# Designing a minibinder against a DUF4065 domain-containing protein from Mucilaginibacter

Target sequence: MSNSFKFKKSVQSVTFFAQKEGGTINYMKAGKLVYLADKLHLRKYGRSITNDTYVAMKNGPVPSRTKDIILKSEWFGHDIVEYSNMYLTRPEGYNISSIGELESKVFSQTDLALLEQVYNEYGHLNEFDLSDYTHTFPEWKRFESQLTADRNRAFPIISDDLFLPLNSDRTLSQNEELLAMSKEVYQNMY

Starting binder: MELTPEEEHEETKGKLKKVVVDLQSKIEENAEILKAKGDKKKLEKIIHGALIILDLIEDFILSL

Predicted starting complex, target first:
Amino acid sequence: MSNSFKFKKSVQSVTFFAQKEGGTINYMKAGKLVYLADKLHLRKYGRSITNDTYVAMKNGPVPSRTKDIILKSEWFGHDIVEYSNMYLTRPEGYNISSIGELESKVFSQTDLALLEQVYNEYGHLNEFDLSDYTHTFPEWKRFESQLTADRNRAFPIISDDLFLPLNSDRTLSQNEELLAMSKEVYQNMY
Amino acid sequence: MELTPEEEHEETKGKLKKVVVDLQSKIEENAEILKAKGDKKKLEKIIHGALIILDLIEDFILSL
């Protein structure tokens, strides 16, 4: 059903976090917050908010389609870039800014709730702290030695790793039986 | 007031979403009471599964 990238949810998630920052946000931070929100939603409900493609890179996990939206990559699609331009500025240095009002109607109730929760729990961290924190995640650690050996590599994140138990983070932690339910939902829907 | 076909479509989606969101809220409001009165572990799984299903339905409604 929802097997494709949700580009409107991606744009509005970045817009949401920019507005939480007073209108302007570092775009690496925005990307990390979107990743965390997608990971949390997967773990709780068996679907991500944006249905992005996630890759392990030197600076941690990356929501690759959201990165393309942020950077206004033209190979990605003119219609998607045009939509993003209605809500987000082109980057200036490492910052992007929101334009106008958030189009919150693209989100489900749980999408909005988890975006809010992720900002409340992680929004105090800067882009370097978030990058360092995401290096602790098993889906990144699987590729750590390879990424250390070749800093220009990117590896598709293995989705099963997104459902591994995490006892060190109160927000991302989840009972193992409930994680298994979310994983089963994800595997049967995607 | 006269609604275009697109406005009627969006109104219908809104009504369907409201039904799902209201049910989610009732489940969440009563979850702790239900878990306290029954087999907590079994009811926790059932309640969580219901919330997952309702979220999938809401997300589907948004895609219509």

All structures and outcomes here come from prediction, and no affinity was measured.

## V21T, E44M and L56D

This variant was predicted to bind worse than the starting design. Val21, on the binder's first helix, had rested against the target's Gln109. On the second helix, Glu44 had leaned on target Leu178, while Leu56 just grazed target Arg47 and Val185. No reliable pose emerged after the swaps. A carboxylate beside a valine could be costly, but the effect of L56D was not separable from the others.

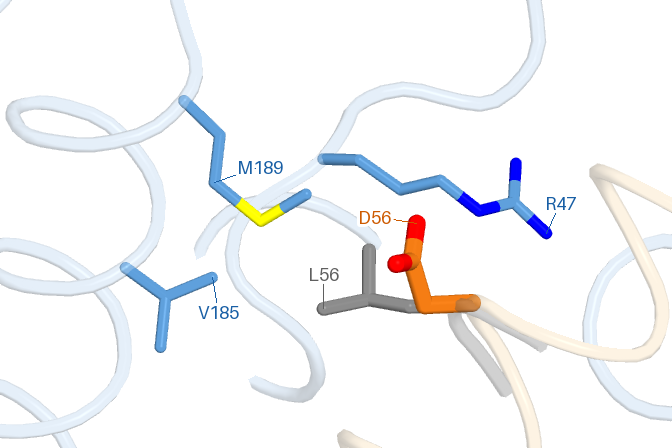
L56D near target Arg47, Val185 and Met189, with the old side chain gray, the new one orange and target residues blue. These views use one predicted model apiece and draw its polar contacts as dashes; the text counts only contacts that most of the models share.

## D22N and A31I

Together these first-helix swaps were predicted to improve binding, and the variant became the incumbent. Neither position touched the target steadily before or after, but the pose shifted. Binder Lys15 and Leu16 settled on target Met189, and Val19 on target Val185. In exchange, binder Lys17 lost its hydrogen bond to the backbone of target Phe107, Val21 left target Gln109, and His48 left target Met181. The new hydrophobic contacts may explain the gain, though how the swaps brought them about was unclear.

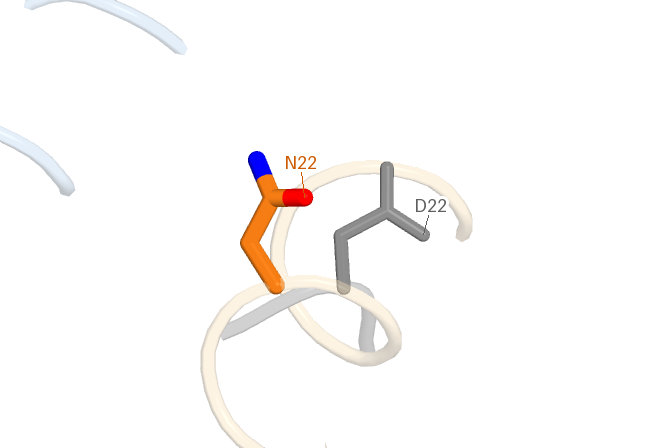
D22N, with the earlier binder overlaid on the variant's pose and no target residue near enough to draw.

## E8K, H48F and G49P

Predicted binding was far worse with this combination, and the binder could not be placed with confidence. Its Glu8 had hydrogen-bonded to target Ser4. His48 had bonded to the backbone of target Lys44 and lain against that residue and Leu178, while Gly49 skimmed target Met181. Phenylalanine cannot replace that hydrogen bond, and proline tends to disrupt a helix, so either might have contributed.

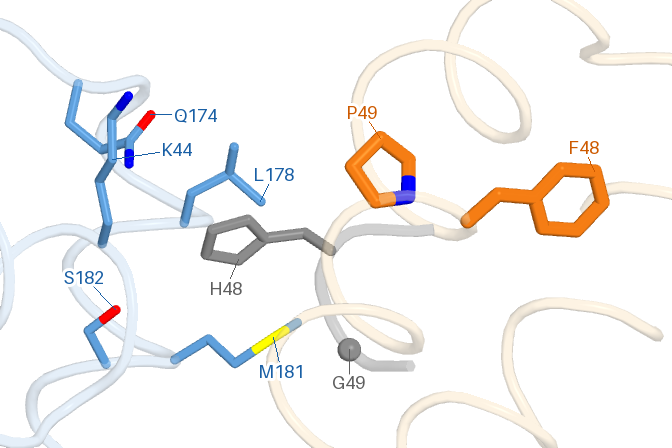
H48F and G49P, overlaid on the earlier design's pose near target Lys44, Leu178 and Met181.

## I61L and S63D

These swaps near the binder's C-terminus left predicted binding about the same. Position 61 had no lasting target contact as either residue. Ser63 had only brushed target Lys6, whereas Asp63 formed a salt bridge with it. An ion pair at a helix end may gain little over contact with water. The incumbent stayed.

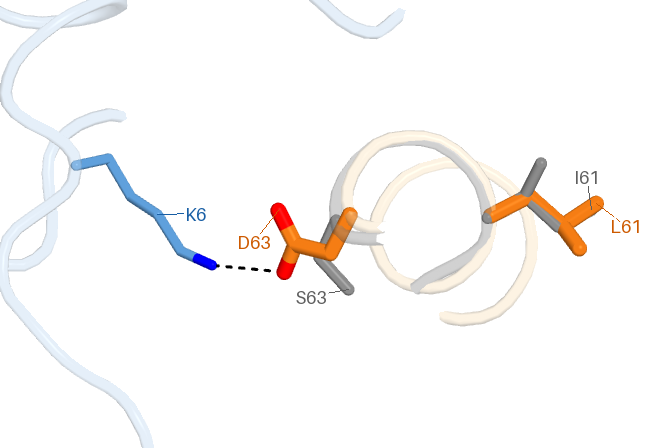
I61L and S63D, shown with target Lys6.

## L23Y, I52T and E58P

This trio was predicted to impair binding severely, and it gave no dependable pose. Binder Leu23 and Ile52 had both sat against target Met181 and Val185, with Ile52 also reaching the target's Tyr45. Binder Glu58 had rested on target Ser108 and hydrogen-bonded to the backbone of Gln109. Each swap carried a plausible cost: bulk at 23, polarity at 52 and a helix breaker at 58.

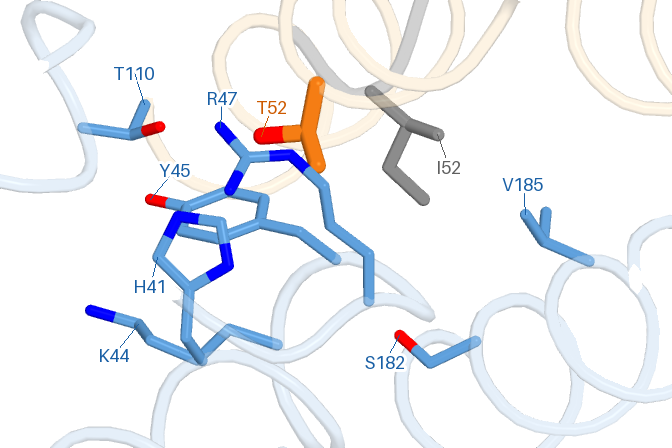
I52T among target residues including Tyr45, Arg47 and Val185.

## T12L and L23P

The variant was predicted to bind much worse than the incumbent. Thr12 had made only glancing contact with the target's N-terminus and Met189, and Leu12 held no steady contact. Pro23 lost the leucine's packing on target Met181 and Val185. The pose moved, taking binder Lys15 and Leu16 off Met189 and Val19 off Val185. Binder Lys17 regained its bond to target Phe107 and Asp55 came against target Thr110, apparently too little to compensate. Proline may have distorted the first helix.

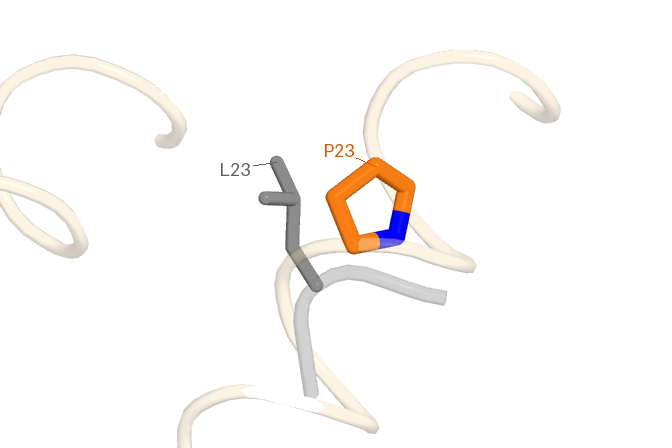
L23P, with the earlier binder overlaid on the variant's pose and no target residue within drawing range.

## D55W and E58D

These second-helix swaps were predicted to impair binding greatly, leaving no trustworthy pose. Binder Asp55 had formed a salt bridge with target Arg47 and hydrogen bonds with Ser108 and Thr110, despite the like charge of target Asp111 nearby. A large, neutral tryptophan seems ill suited to that polar site. Asp58 kept the binder's charge but may have been too short to reach the backbone of target Gln109.

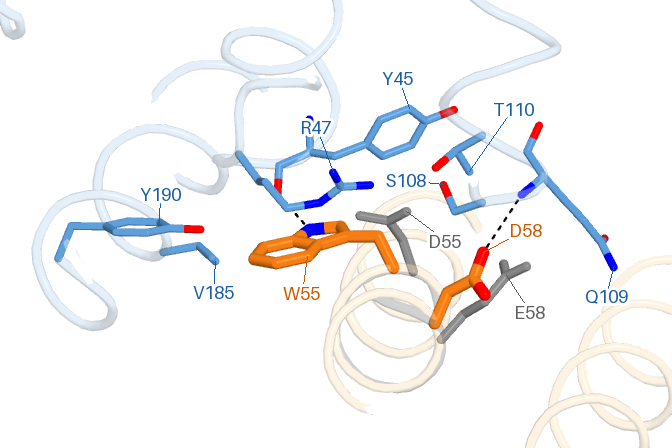
D55W and E58D beside target Arg47, Ser108, Gln109 and Thr110.

## E8D, E11D and E58S

Shortening these three glutamates was predicted to make the binder bind worse. Asp8 lost the hydrogen bonds to target Ser4, and position 11 remained without a steady partner. Ser58 scarcely reached target Ser108 and no longer bonded to Gln109. Elsewhere, binder Leu23 left target Met181 and Asp55 lost its bond to Ser108, although His48 gained Met181 and Asp55 met target Tyr45. The lost hydrogen bonds offered a reasonable explanation.

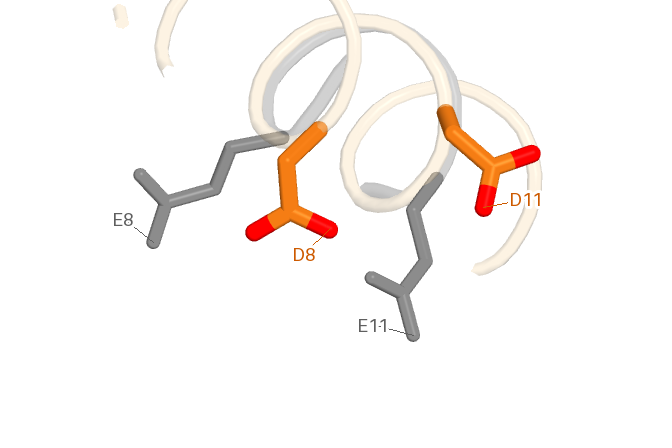
E8D and E11D, with the earlier binder overlaid on the variant's pose and no target residue close enough to show.

## E8Q and I52T

Here the binder was predicted to bind far worse, and its placement became uncertain. Glutamine can still make hydrogen bonds like those between Glu8 and target Ser4. Threonine, however, puts a hydroxyl where Ile52 had met target Tyr45, Met181 and Val185. Both variants carrying I52T lost their pose, which suggested a need for hydrophobic bulk there, although the swap was never tested alone.

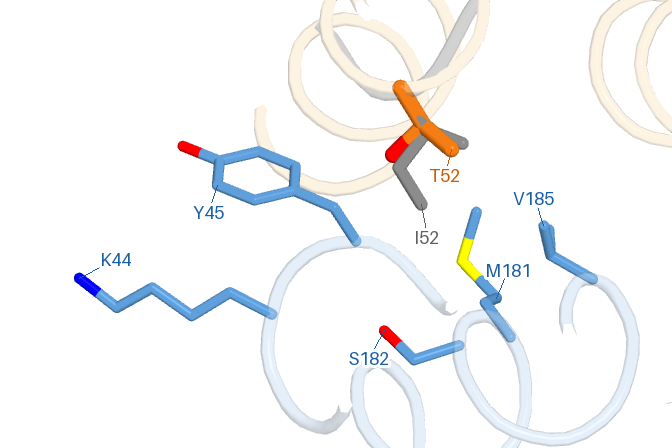
I52T beside target Tyr45, Met181 and Val185.

## L16N and E58R

A large impairment of binding was predicted for this pair, again without a credible pose. Asparagine replaced the binder leucine that had lain on target Met189 with a polar amide. Arginine reversed the charge at position 58, and it cannot accept a backbone hydrogen bond as glutamate can. Every variant that replaced Glu58 fared worse, always alongside other swaps.

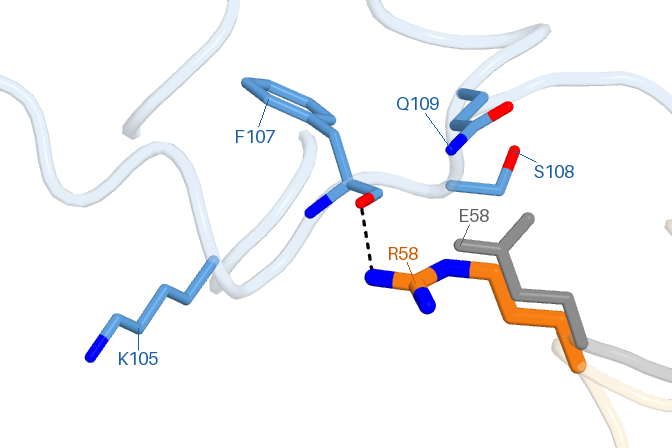
E58R near target Lys105, Phe107, Ser108 and Gln109.

## A36I, H48Q and L51K

These swaps were predicted to improve binding, and all three passed into the new incumbent. Binder Gln48 preserved the histidine's hydrogen bond to the backbone of target Lys44 and its contact with Leu178, but no longer packed against Lys44. Position 36 still had no steady partner, and Lys51, like the leucine before it, only grazed target Tyr45. The contacts did not explain the gain.

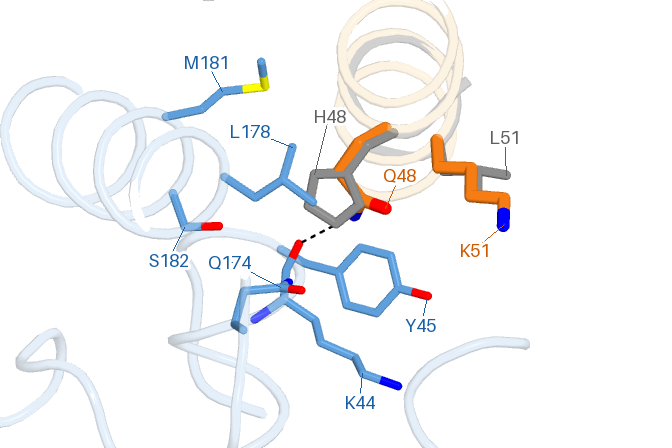
H48Q and L51K near target Lys44, Tyr45 and Leu178.

## E8K, Q48F and D59E

Relative to the new incumbent, this variant was predicted to bind worse. Binder Phe48 lay against target Lys44, Leu178 and Met181 but gave up the backbone hydrogen bond. Glu59 kept the aspartate's salt bridges to target Lys9 and Arg47, and Lys8 lost what had become a faint touch on the target's N-terminus. Binder Asp55 gained target Tyr45, but Leu16 slipped off Met189, and Leu23 and Ile52 off Met181. The ring at 48 may have gained its packing at the expense of other residues.

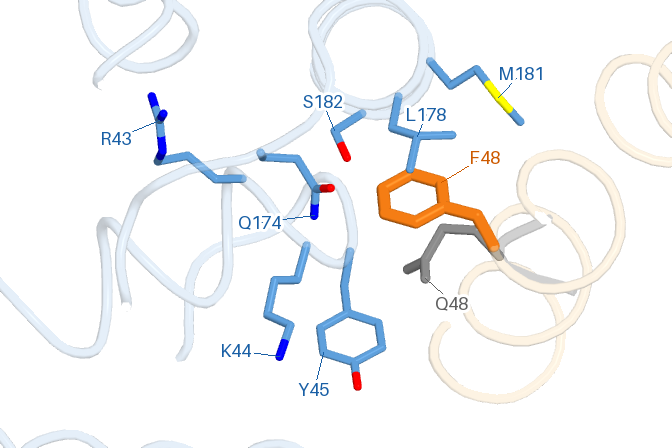
Q48F near target Lys44, Leu178 and Met181.

## K45Y and G49A

This second-helix pair was predicted to improve binding substantially and became the incumbent. Binder Tyr45 kept the lysine's contacts with target Glu177 and Met181 and added Leu178. Ala49 rested on Met181, which the glycine had hardly reached. Binder Gln48 also gained Met181, and Leu56 came against target Arg47. The ring and methyl group probably covered this hydrophobic surface more fully, and alanine may also have steadied the helix.

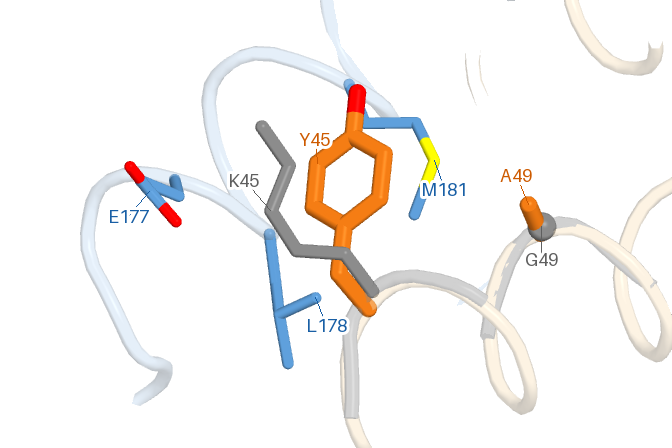
K45Y and G49A against target Glu177, Leu178 and Met181.

## K17E and Y45K

Restoring Lys45 together with K17E was predicted to impair binding. Position 17 had no steady target contact either way, while the lysine at 45 kept target Met181 but lost Glu177 and Leu178. Binder Asn22 also lost a hydrogen bond to target Glu184, and Leu56 left target Val185. Since Ala49 was still present, the result suggested that the tyrosine itself mattered, though an indirect effect of K17E remained possible.

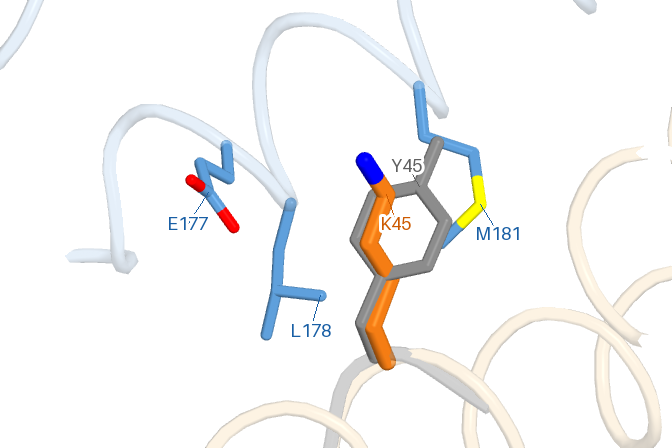
Y45K beside target Glu177, Leu178 and Met181.

## K15F and L62I

The prediction for this variant was much worse binding. Binder Phe15 lay on target Met189, just as the lysine had. Ile62 kept target Ser108 but traded Phe107 for Val106, and binder Leu56 lost target Val185. Isoleucine's branching near the backbone may fit this loop less well, but such modest contact changes did not account for the size of the drop.

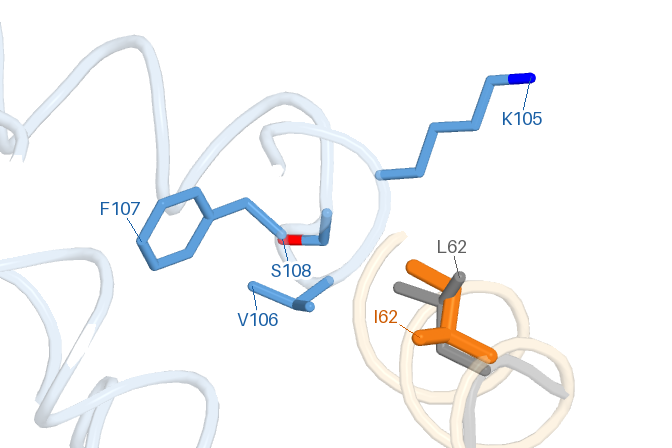
L62I beside target Lys105, Val106, Phe107 and Ser108.

## Y45L and L56D

These swaps were predicted to impair binding sharply, and no convincing pose was found. Leucine offers less surface than the binder tyrosine that had spanned target Glu177, Leu178 and Met181. Binder Leu56 had packed against target Arg47 and Val185. Aspartate might pair with the arginine but would be a poor neighbor for the valine, a reading consistent with both L56D variants.

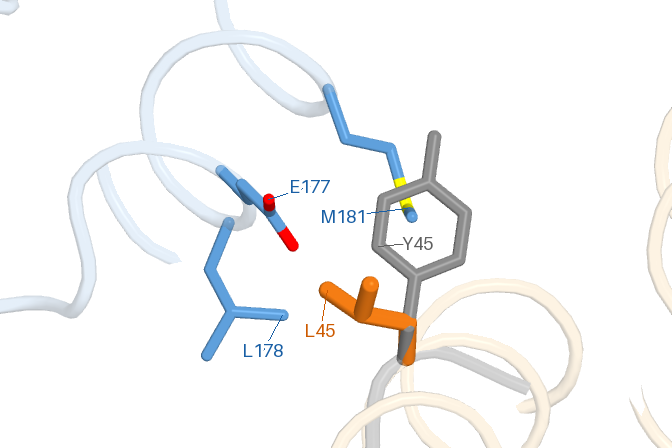
Y45L facing target Glu177, Leu178 and Met181.

## K15V and K26Q

With these first-helix lysines replaced, the binder was predicted to bind far worse. Val15 still touched target Met189, while Gln26 reduced the salt bridge with target Glu184 to a hydrogen bond. Binder Thr12 gained a bond to the backbone of target Ser2, and Leu56 again lost target Val185. Both variants lacking Lys15 fared poorly despite keeping Met189, so the lost positive charge may have mattered at either position.

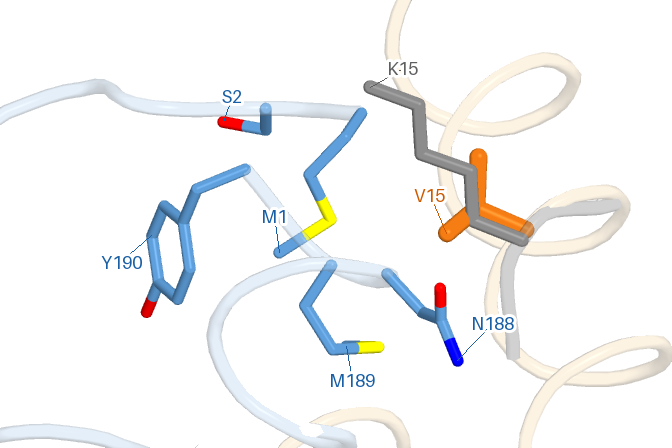
K15V near target Asn188, Met189 and Tyr190.

## The final design and what the target wants

The best design was the incumbent established by K45Y and G49A, which also carried D22N, A31I, A36I, H48Q and L51K. It was predicted to bind far better than the start, with a confidently modelled interface.

Final binder: MELTPEEEHEETKGKLKKVVVNLQSKIEENIEILKIKGDKKKLEYIIQAAKIILDLIEDFILSL

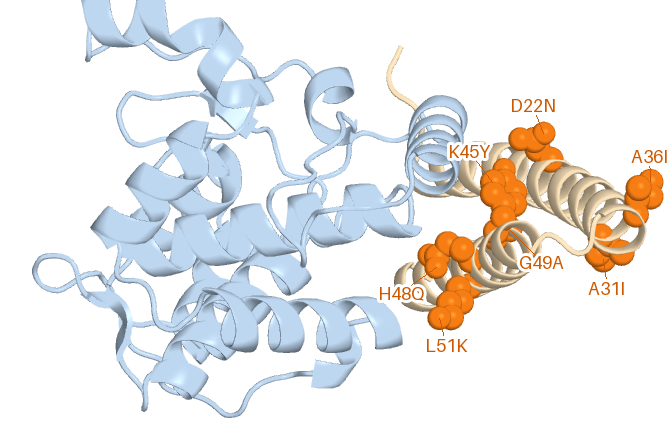
The whole final complex, with the target pale blue, the binder pale orange and side chains that differ from the start as orange spheres.

The predictions favored covering the target's helical stripe of Leu178, Met181, Val185 and Met189 with both binder helices. That meant aliphatic side chains at binder positions 16, 19, 23, 52 and 56, a tyrosine at 45 and a small alanine at 49. Position 48 suited a side chain able to hydrogen-bond to the backbone of target Lys44, such as glutamine.

Around that stripe, they favored complementary polar groups. Binder Asp55 and Asp59 paired with target Arg47, and Asp59 also with Lys9. Binder Glu58 and Leu62 held the target segment from Phe107 to Gln109. Binder Lys26 and Asn22 met target Glu184, Lys42 met target Glu177, and Lys15 lay on target Met189.

Since swaps always came in groups, individual preferences remained inferences. On that basis, the predictions argued against prolines within the helices, polar replacements at 16, 52 and 56, phenylalanine at 48, and giving up the acids at 55 and 58 or the lysines at 15 and 26.